Q: The target is cytochrome b5.

Target sequence: MPEENVKTYTFEEIAKHSRSESAWIVIENEIYDVTKFLEEHPGGPEILLDWAGQEDATDAFEDAGHSSDAREQMKAYKIGETVESNVANPELSGLRQFRIWDNSGS

Starting binder: MSEEEKELEEIKKEIKEQAKLFEEKIKKNNMSEEEKAKYYMKYILYFLGLASIERKQKKGKLSKKKLIKKLKKYLKKLKKLIKKN

The two are predicted to dock like this:
């Protein structure tokens, strides 16, 4: 059965995927299922679980300077997107419940 | 500048260089699309692992000495992956 083109998830739903049995990482509002990579990761699963369901990995991803080929190939593990852009929720920043470590603040 | 900060910067630079070499090798080999996607995701996760460790160090949950040790481990594994090609 064909799936919908893009599925969206709330941060509450994403937060449930922070475990070794299911790990989702958010990059540029896209969600990637990296569960299969946890056991084989050379730094161990804990390092990836720090991102999974808990922190937005966009800045770290951009800082790495990945090629367009890498960005294209990673989409094989994309399972959906975060809810509609967070630009509409500055006063509803409660949807961003991972941590207030955040943004440009210290 | 501390010795640890200097060593950290050198390791990060070398990881980036090795990732570039890895991408060149992927493009030259006849890998299936599934294998390419797998290897690219591994590389992306290497860099996210690097960033995770750095954030723990900034928050005082991980020493710079331990950070450097983990990054050296990553670099070694990355080099092995490139050689297997």
């Amino acid at each position: 059965m064909p799936e919908e083109n893009v599925k969206t998830y709330t941060f509450e739903e994403i937060a449930k995927h922070s475990r070794s049995e299911s790990a989702w990482i958010v990059i540029e509002n896209e969600i990637y299922d990296v569960t299969k990579f946890l056991e084989e990761h050379p730094g161990g699963p804990e390092i990836l679980l720090d991102w999974a369901g808990q922190e937005d990995a966009t800045d770290a991803f951009e800082d790495a300077g990945h090629s367009s080929d890498a960005r294209e190939q990673m989409k094989a593990y994309k399972i959906g997107e975060t809810v509609e852009s967070n630009v509409a929720n500055p006063e509803l920043s409660g949807l961003r419940q991972f941590r207030i470590w955040d943004n440009s603040g210290s | 500048m501390s010795e640890e900060e200097k060593e950290l910067e050198e390791i990060k630079k070398e990881i980036k260089e090795q990732a570039k070499l890895f991408e060149e090798k992927i493009k030259k080999n006849n890998m299936s699309e599934e294998e390419k996607a797998k290897y690219y995701m591994k590389y992306i996760l290497y860099f996210l692992g690097l960033a995770s460790i750095e954030r723990k160090q900034k928050k005082g949950k991980l020493s710079k000495k331990k950070l450097i040790k983990k990054l050296k481990k990553y670099l070694k594994k990355l080099k092995k992956l490139i050689k297997k090609n």

The structures and outcomes here reflect a prediction model's view of the interface, not laboratory measurements.

Rate the binder edit A37N as positive, negative, or null for predicted affinity.

A: Null, most likely. Asparagine gives up alanine's contact and backbone hydrogen bond with target Q73 and touches target A76 instead, apparently an even trade. The starting design remains the reference.

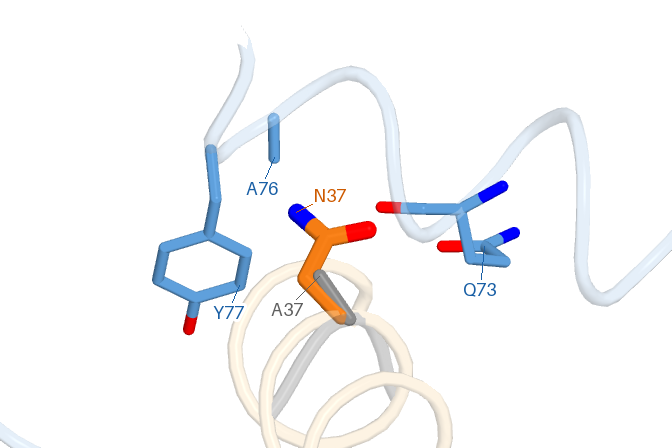
A37N near target Q73, A76 and Y77, with the old side chain gray, the new one orange and target residues blue. Each close-up shows one of several predicted models, with close polar atoms joined by dashes; some don't hold up in repeat predictions, and the text doesn't count them.

Q: Tell me whether L45V with S52I affects binding.

A: It seems to: predicted binding weakens sharply. Valine still meets target V34, F37 and L48 but loses the backbone hydrogen bond to H41. Isoleucine cannot keep serine's hydrogen bonds to target I47 and D50. Either edit could be responsible.

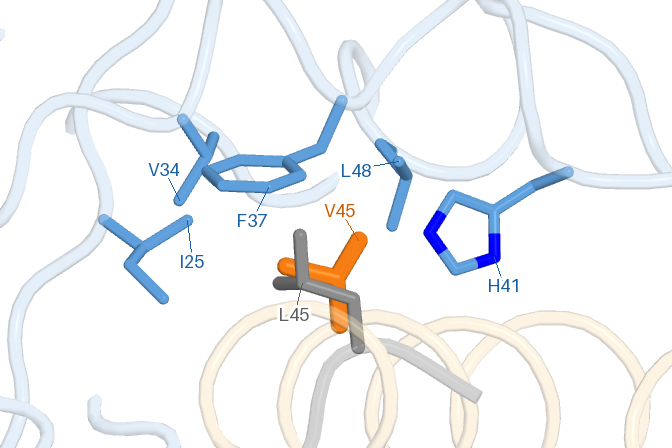
L45V among target V34, F37, H41 and L48.

Q: Tighter or looser binding after Y43M?

A: Tighter, in the prediction. Both side chains only graze target H66, so the contacts don't explain the gain. This variant becomes the reference.

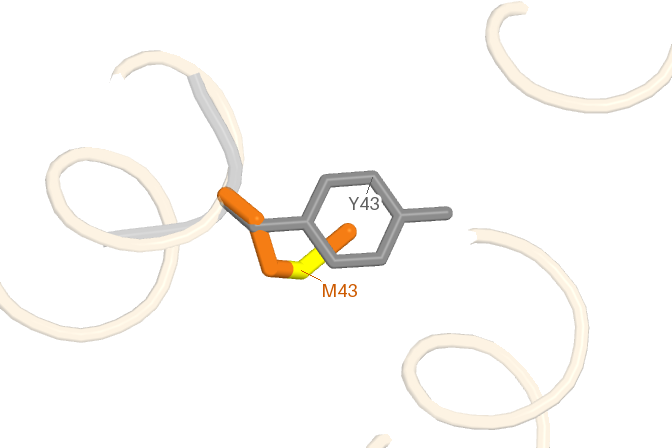
Y43M, with no target residue close enough to draw.

Q: How does Y40W with L48M rate?

A: Strongly negative for predicted affinity. Tryptophan keeps tyrosine's contacts with target D69, A70 and Q73. Methionine stays near target I25, W51 and A57 but loses A60. Branched leucine may fill that hydrophobic pocket better, though tryptophan's bulk could also matter.

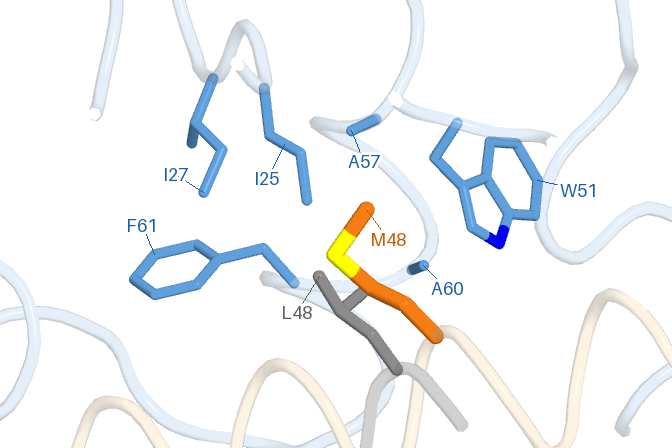
L48M among target I25, W51, A57 and A60.

Q: Do K38Q, L45Q and L48F together affect binding?

A: Predicted binding weakens greatly, and no reliable bound arrangement emerges. Binder K38 and L45 flank target F37 in the reference, while binder L48 sits by target I25 and W51. Polar glutamine at 45 or a bulky ring at 48 could disrupt this hydrophobic packing.

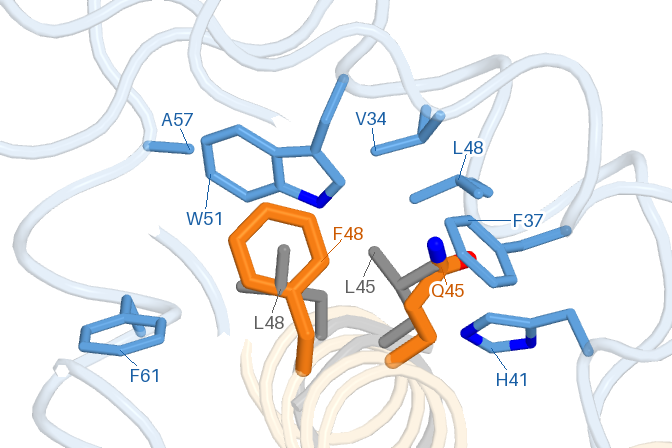
L48F and L45Q near target V34, F37, W51 and F61.

Q: Tighter or looser after E33S, F47Y and Y74W?

A: Looser, by prediction. The shorter serine loses the hydrogen bond to target Q73, and tryptophan loses the one to target H41. Tyrosine at 47 keeps target A64 and H66. The missing bonds may explain the decline, but no edit is isolated.

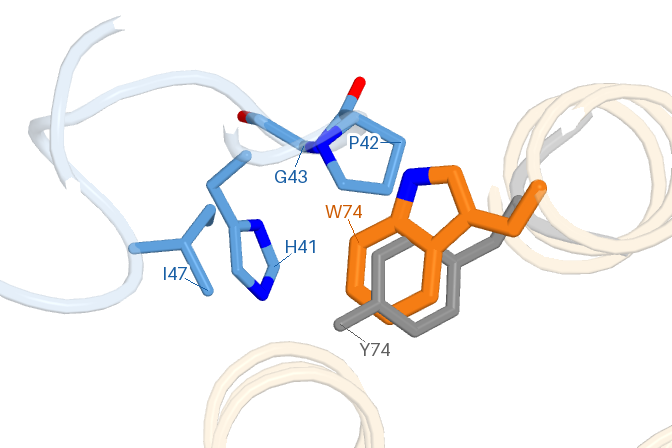
Y74W beside target H41, P42 and G43.

Q: Rate M41Y.

A: Very negative in the model, which cannot place the binder with confidence. Flexible methionine nestles among target F37, M74 and Y77, where a rigid aromatic ring probably doesn't fit.

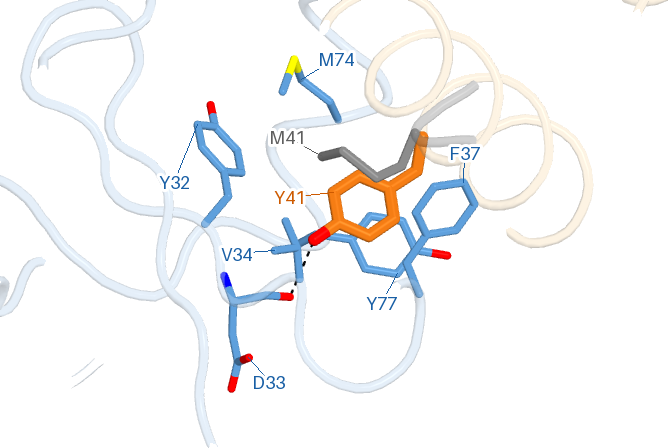
M41Y among target Y32, F37, M74 and Y77.

Q: Tell me whether K42M with K77A changes binding.

A: It seems to: predicted binding improves. Methionine keeps target F37 but drops the salt bridge to target E40, which binder K38 takes over. Alanine still touches target P42 without lysine's hydrogen bond. A nonpolar neighbor may suit F37, though credit belongs to the pair. Both edits enter the reference.

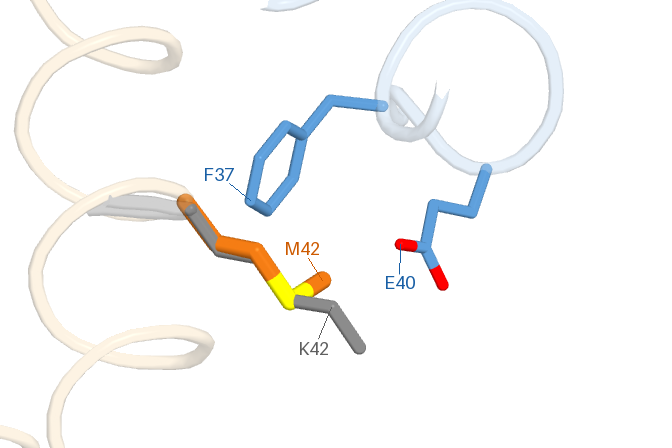
K42M beside target F37 and E40.

Q: Tighter or looser with K38L, Y40T and M41Y?

A: Far looser, as modelled, with no dependable complex. Leucine cannot form the salt bridge to target E40, and threonine is small for covering target D69, A70 and Q73. M41Y has this effect alone, so it may suffice here.

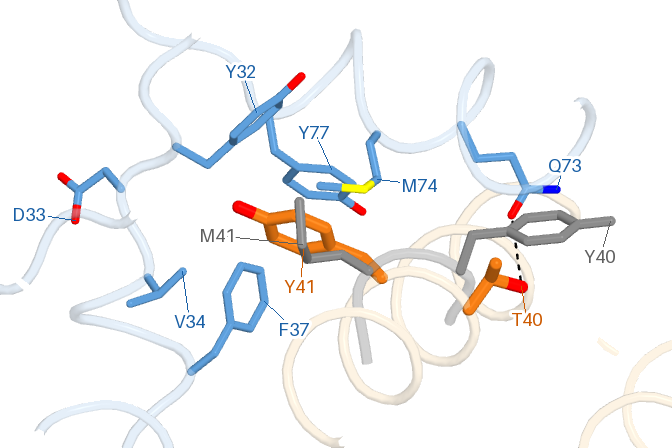
M41Y and Y40T near target F37, Q73, M74 and Y77.

Q: Is K56R positive, negative, or null?

A: Negative, the prediction suggests. Arginine keeps the salt bridge to target D50 and adds contact with target I47, while binder S52 reaches target W51. These contacts don't account for the decline.

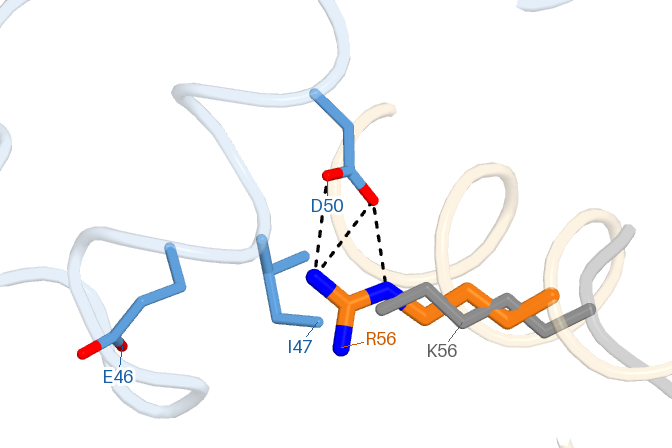
K56R near target E46, I47 and D50.

Q: Does K38E with Y40F affect binding?

A: Predicted binding weakens. The reversed charge pairs with target K36 instead of E40, while phenylalanine keeps tyrosine's partners. Binder M41 loses target Y32, binder M42 loses target F37, and binder Y74 loses its hydrogen bond to target H41, suggesting a poorer overall fit.

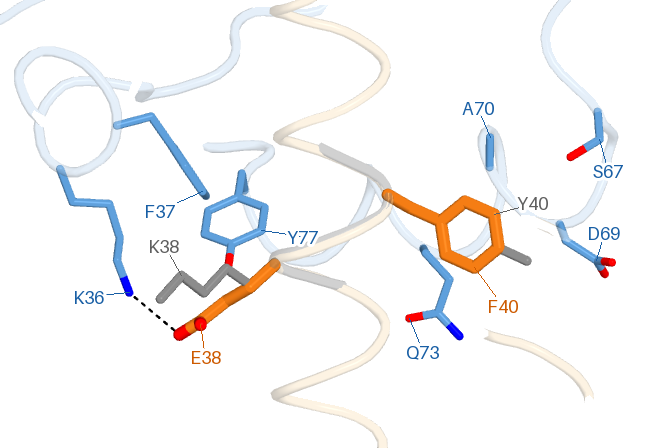
Y40F and K38E near target K36, F37, D69 and Q73.

Q: Tighter or looser after L45D and R55M?

A: Much looser in the model, with no trustworthy placement. Aspartate brings charge to leucine's hydrophobic site by target V34, F37 and L48, where burial is probably costly. Methionine also forfeits arginine's salt bridge to target E55.

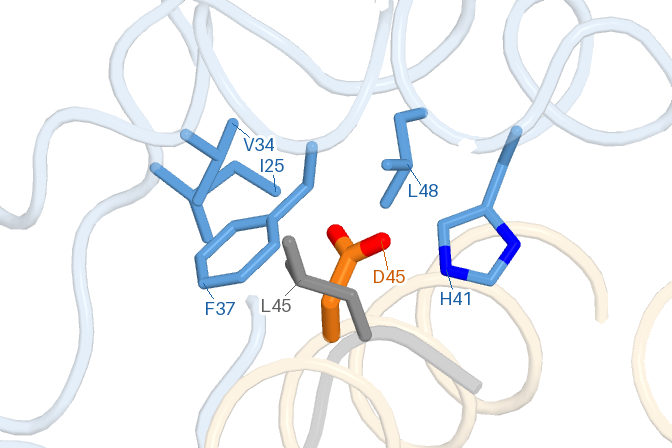
L45D among target V34, F37 and L48.

Q: Rate A37P, Y46I and K56R together.

A: Null for predicted affinity. Proline touches target Q73 and A76 without alanine's backbone hydrogen bond, isoleucine keeps target P42, and arginine keeps target D50. Binder M42 gains target H41 while binder K38 loses its salt bridge, so gains and losses may cancel. The reference stays.

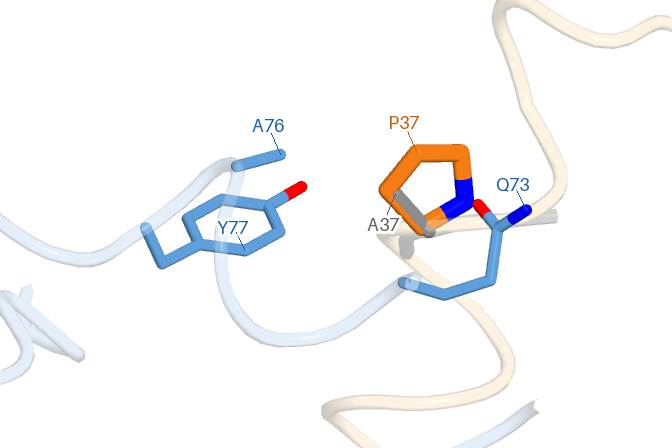
A37P beside target Q73, A76 and Y77.

Q: Tell me whether K36T, A37S and I44Y affect binding.

A: They seem to: predicted binding drops steeply, leaving the arrangement uncertain. Binder K36 only brushes target Q73, and position 37 tolerates other substitutions. Suspicion therefore falls on tyrosine crowding isoleucine's pocket among target F61, H66, A70 and M74.

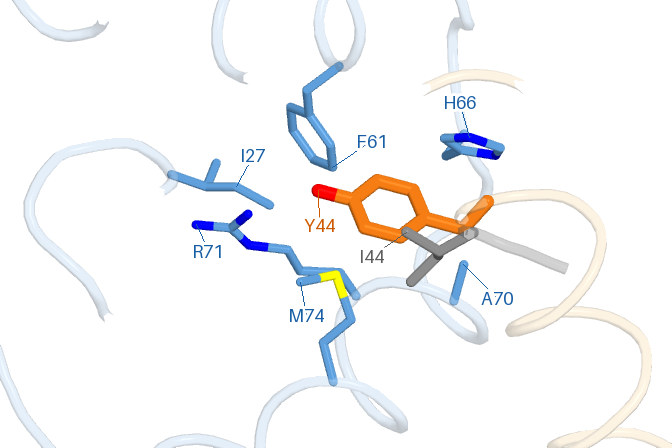
I44Y among target F61, H66, A70 and M74.

Q: Tighter or looser after Y74M?

A: Neither, really, in the prediction. Methionine leaves target H41 and P42, keeps G43 and reaches I47. The new hydrophobic contact may offset the lost hydrogen bond to H41. The reference keeps tyrosine.

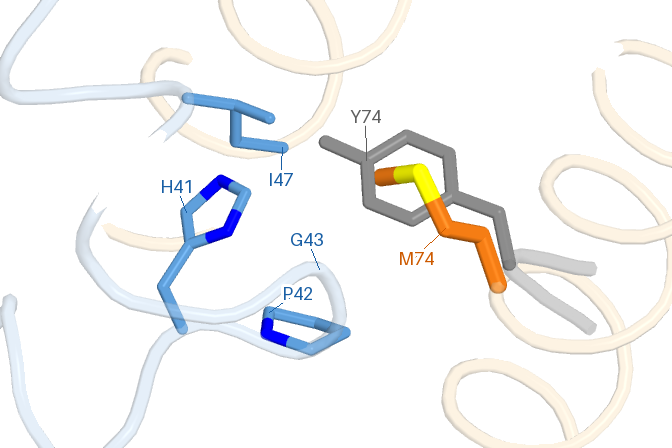
Y74M near target H41, P42, G43 and I47.

Q: How does F47N rate?

A: Negative for predicted affinity. Asparagine still meets target A64 and H66, but a small polar amide probably covers them less well than an aromatic ring. Binder Y74 also loses target P42, although binder L48 gains target F61.

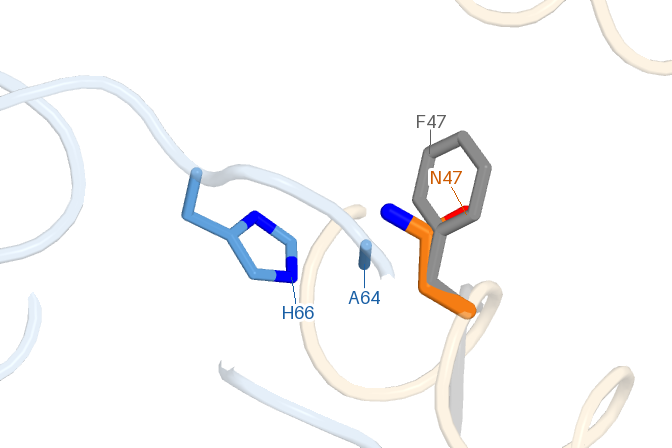
F47N beside target A64 and H66.

Q: Do Y46I, S52A and K56R together affect binding?

A: Predicted binding improves. Isoleucine keeps target P42 and arginine keeps target D50. Alanine trades serine's hydrogen bond to D50 for contact with target W51. Binder L48 gains target F61, and binder K59 pairs with target E55. Since the other two edits give no gain alongside A37P, S52A is a plausible contributor, but it isn't isolated. All three join the reference.

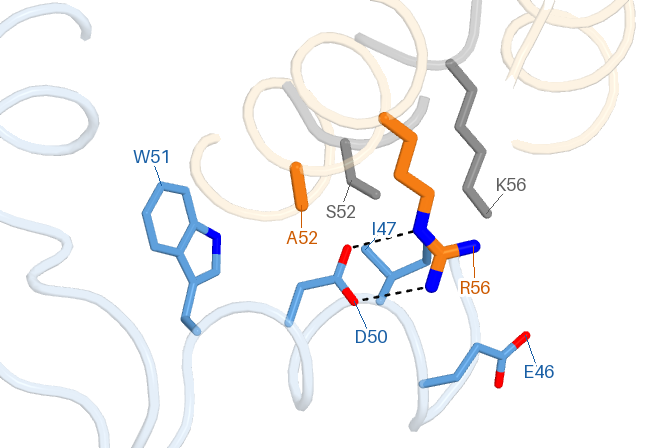
S52A and K56R near target I47, D50 and W51.

Q: Tighter or looser with I44V and Y74M?

A: Far looser, by prediction. Valine retains target F61, H66 and M74, while the binder's new methionine lacks tyrosine's contact with target H41. Y74M alone is neutral on an earlier reference, which suggests that the smaller valine underfills its pocket.

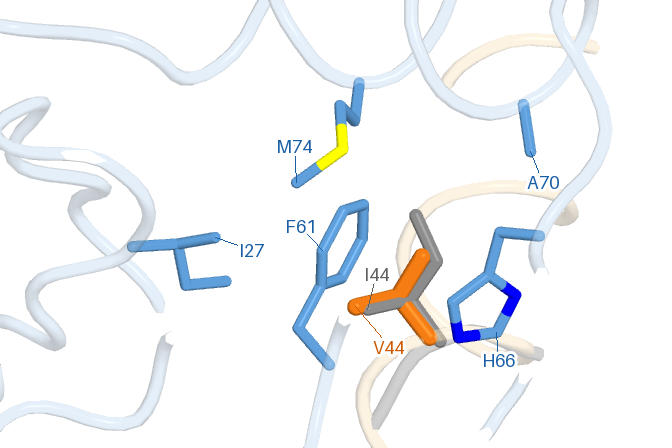
I44V among target F61, H66 and M74.

Q: Rate K36Y, L45H and K61E.

A: Strongly negative, most likely, as the model settles on no convincing complex. Binder K36 hardly reaches the target, and binder K61 has no steady partner. The likeliest cause is histidine's polar ring replacing leucine against target V34, F37 and L48.

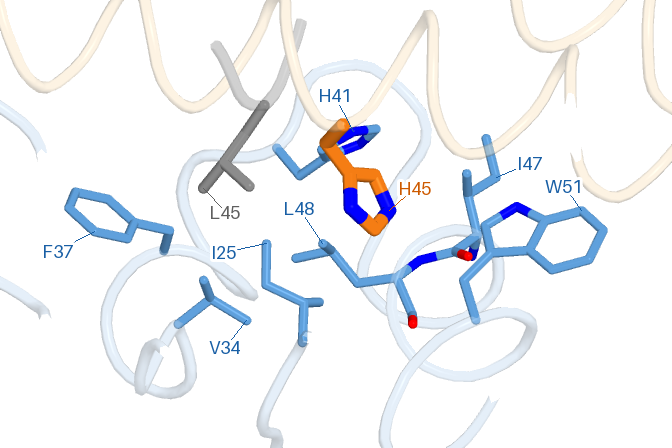
L45H among target V34, F37, H41 and L48.

Q: Which design is best overall?

A: The one carrying K42M, Y43M, Y46I, S52A, K56R and K77A. Its modelled interface is confident, and it is predicted to bind far better than the start.

Final sequence: MSEEEKELEEIKKEIKEQAKLFEEKIKKNNMSEEEKAKYYMMMILIFLGLAAIERRQKKGKLSKKKLIKKLKKYLKALKKLIKKN

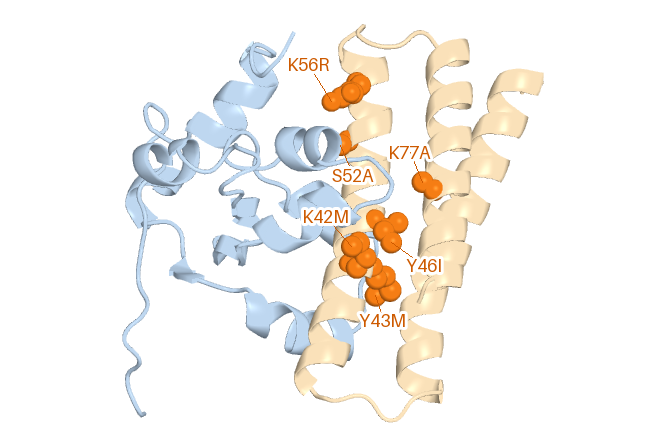
The final complex, target pale blue and binder pale orange, with changed side chains as orange spheres.

Q: What does this target want from a binder?

A: The predictions favor a closely fitted hydrophobic face on the binder's second helix. Flexible M41 meets target F37, M74 and Y77, and branched I44 meets target F61 and H66. Binder L45 lies against target V34 and F37, binder L48 against target I25, A57 and A60, and aromatic F47 over target A64 and H66.

Around this core, the best design sets nonpolar M42 by target F37 and small A52 by target W51, while binder I46 and the third helix cover target P42. Positive side chains at binder positions 38, 55, 56 and 59 pair with target E40, D50 and E55. Binder position 37 is forgiving.

The clearest things to avoid are tyrosine at 41 and asparagine at 47. Variants with combined edits also argue against resizing 44, replacing leucine at 45 or 48, and reversing the charge at 38. An added contact does not by itself mean better predicted binding.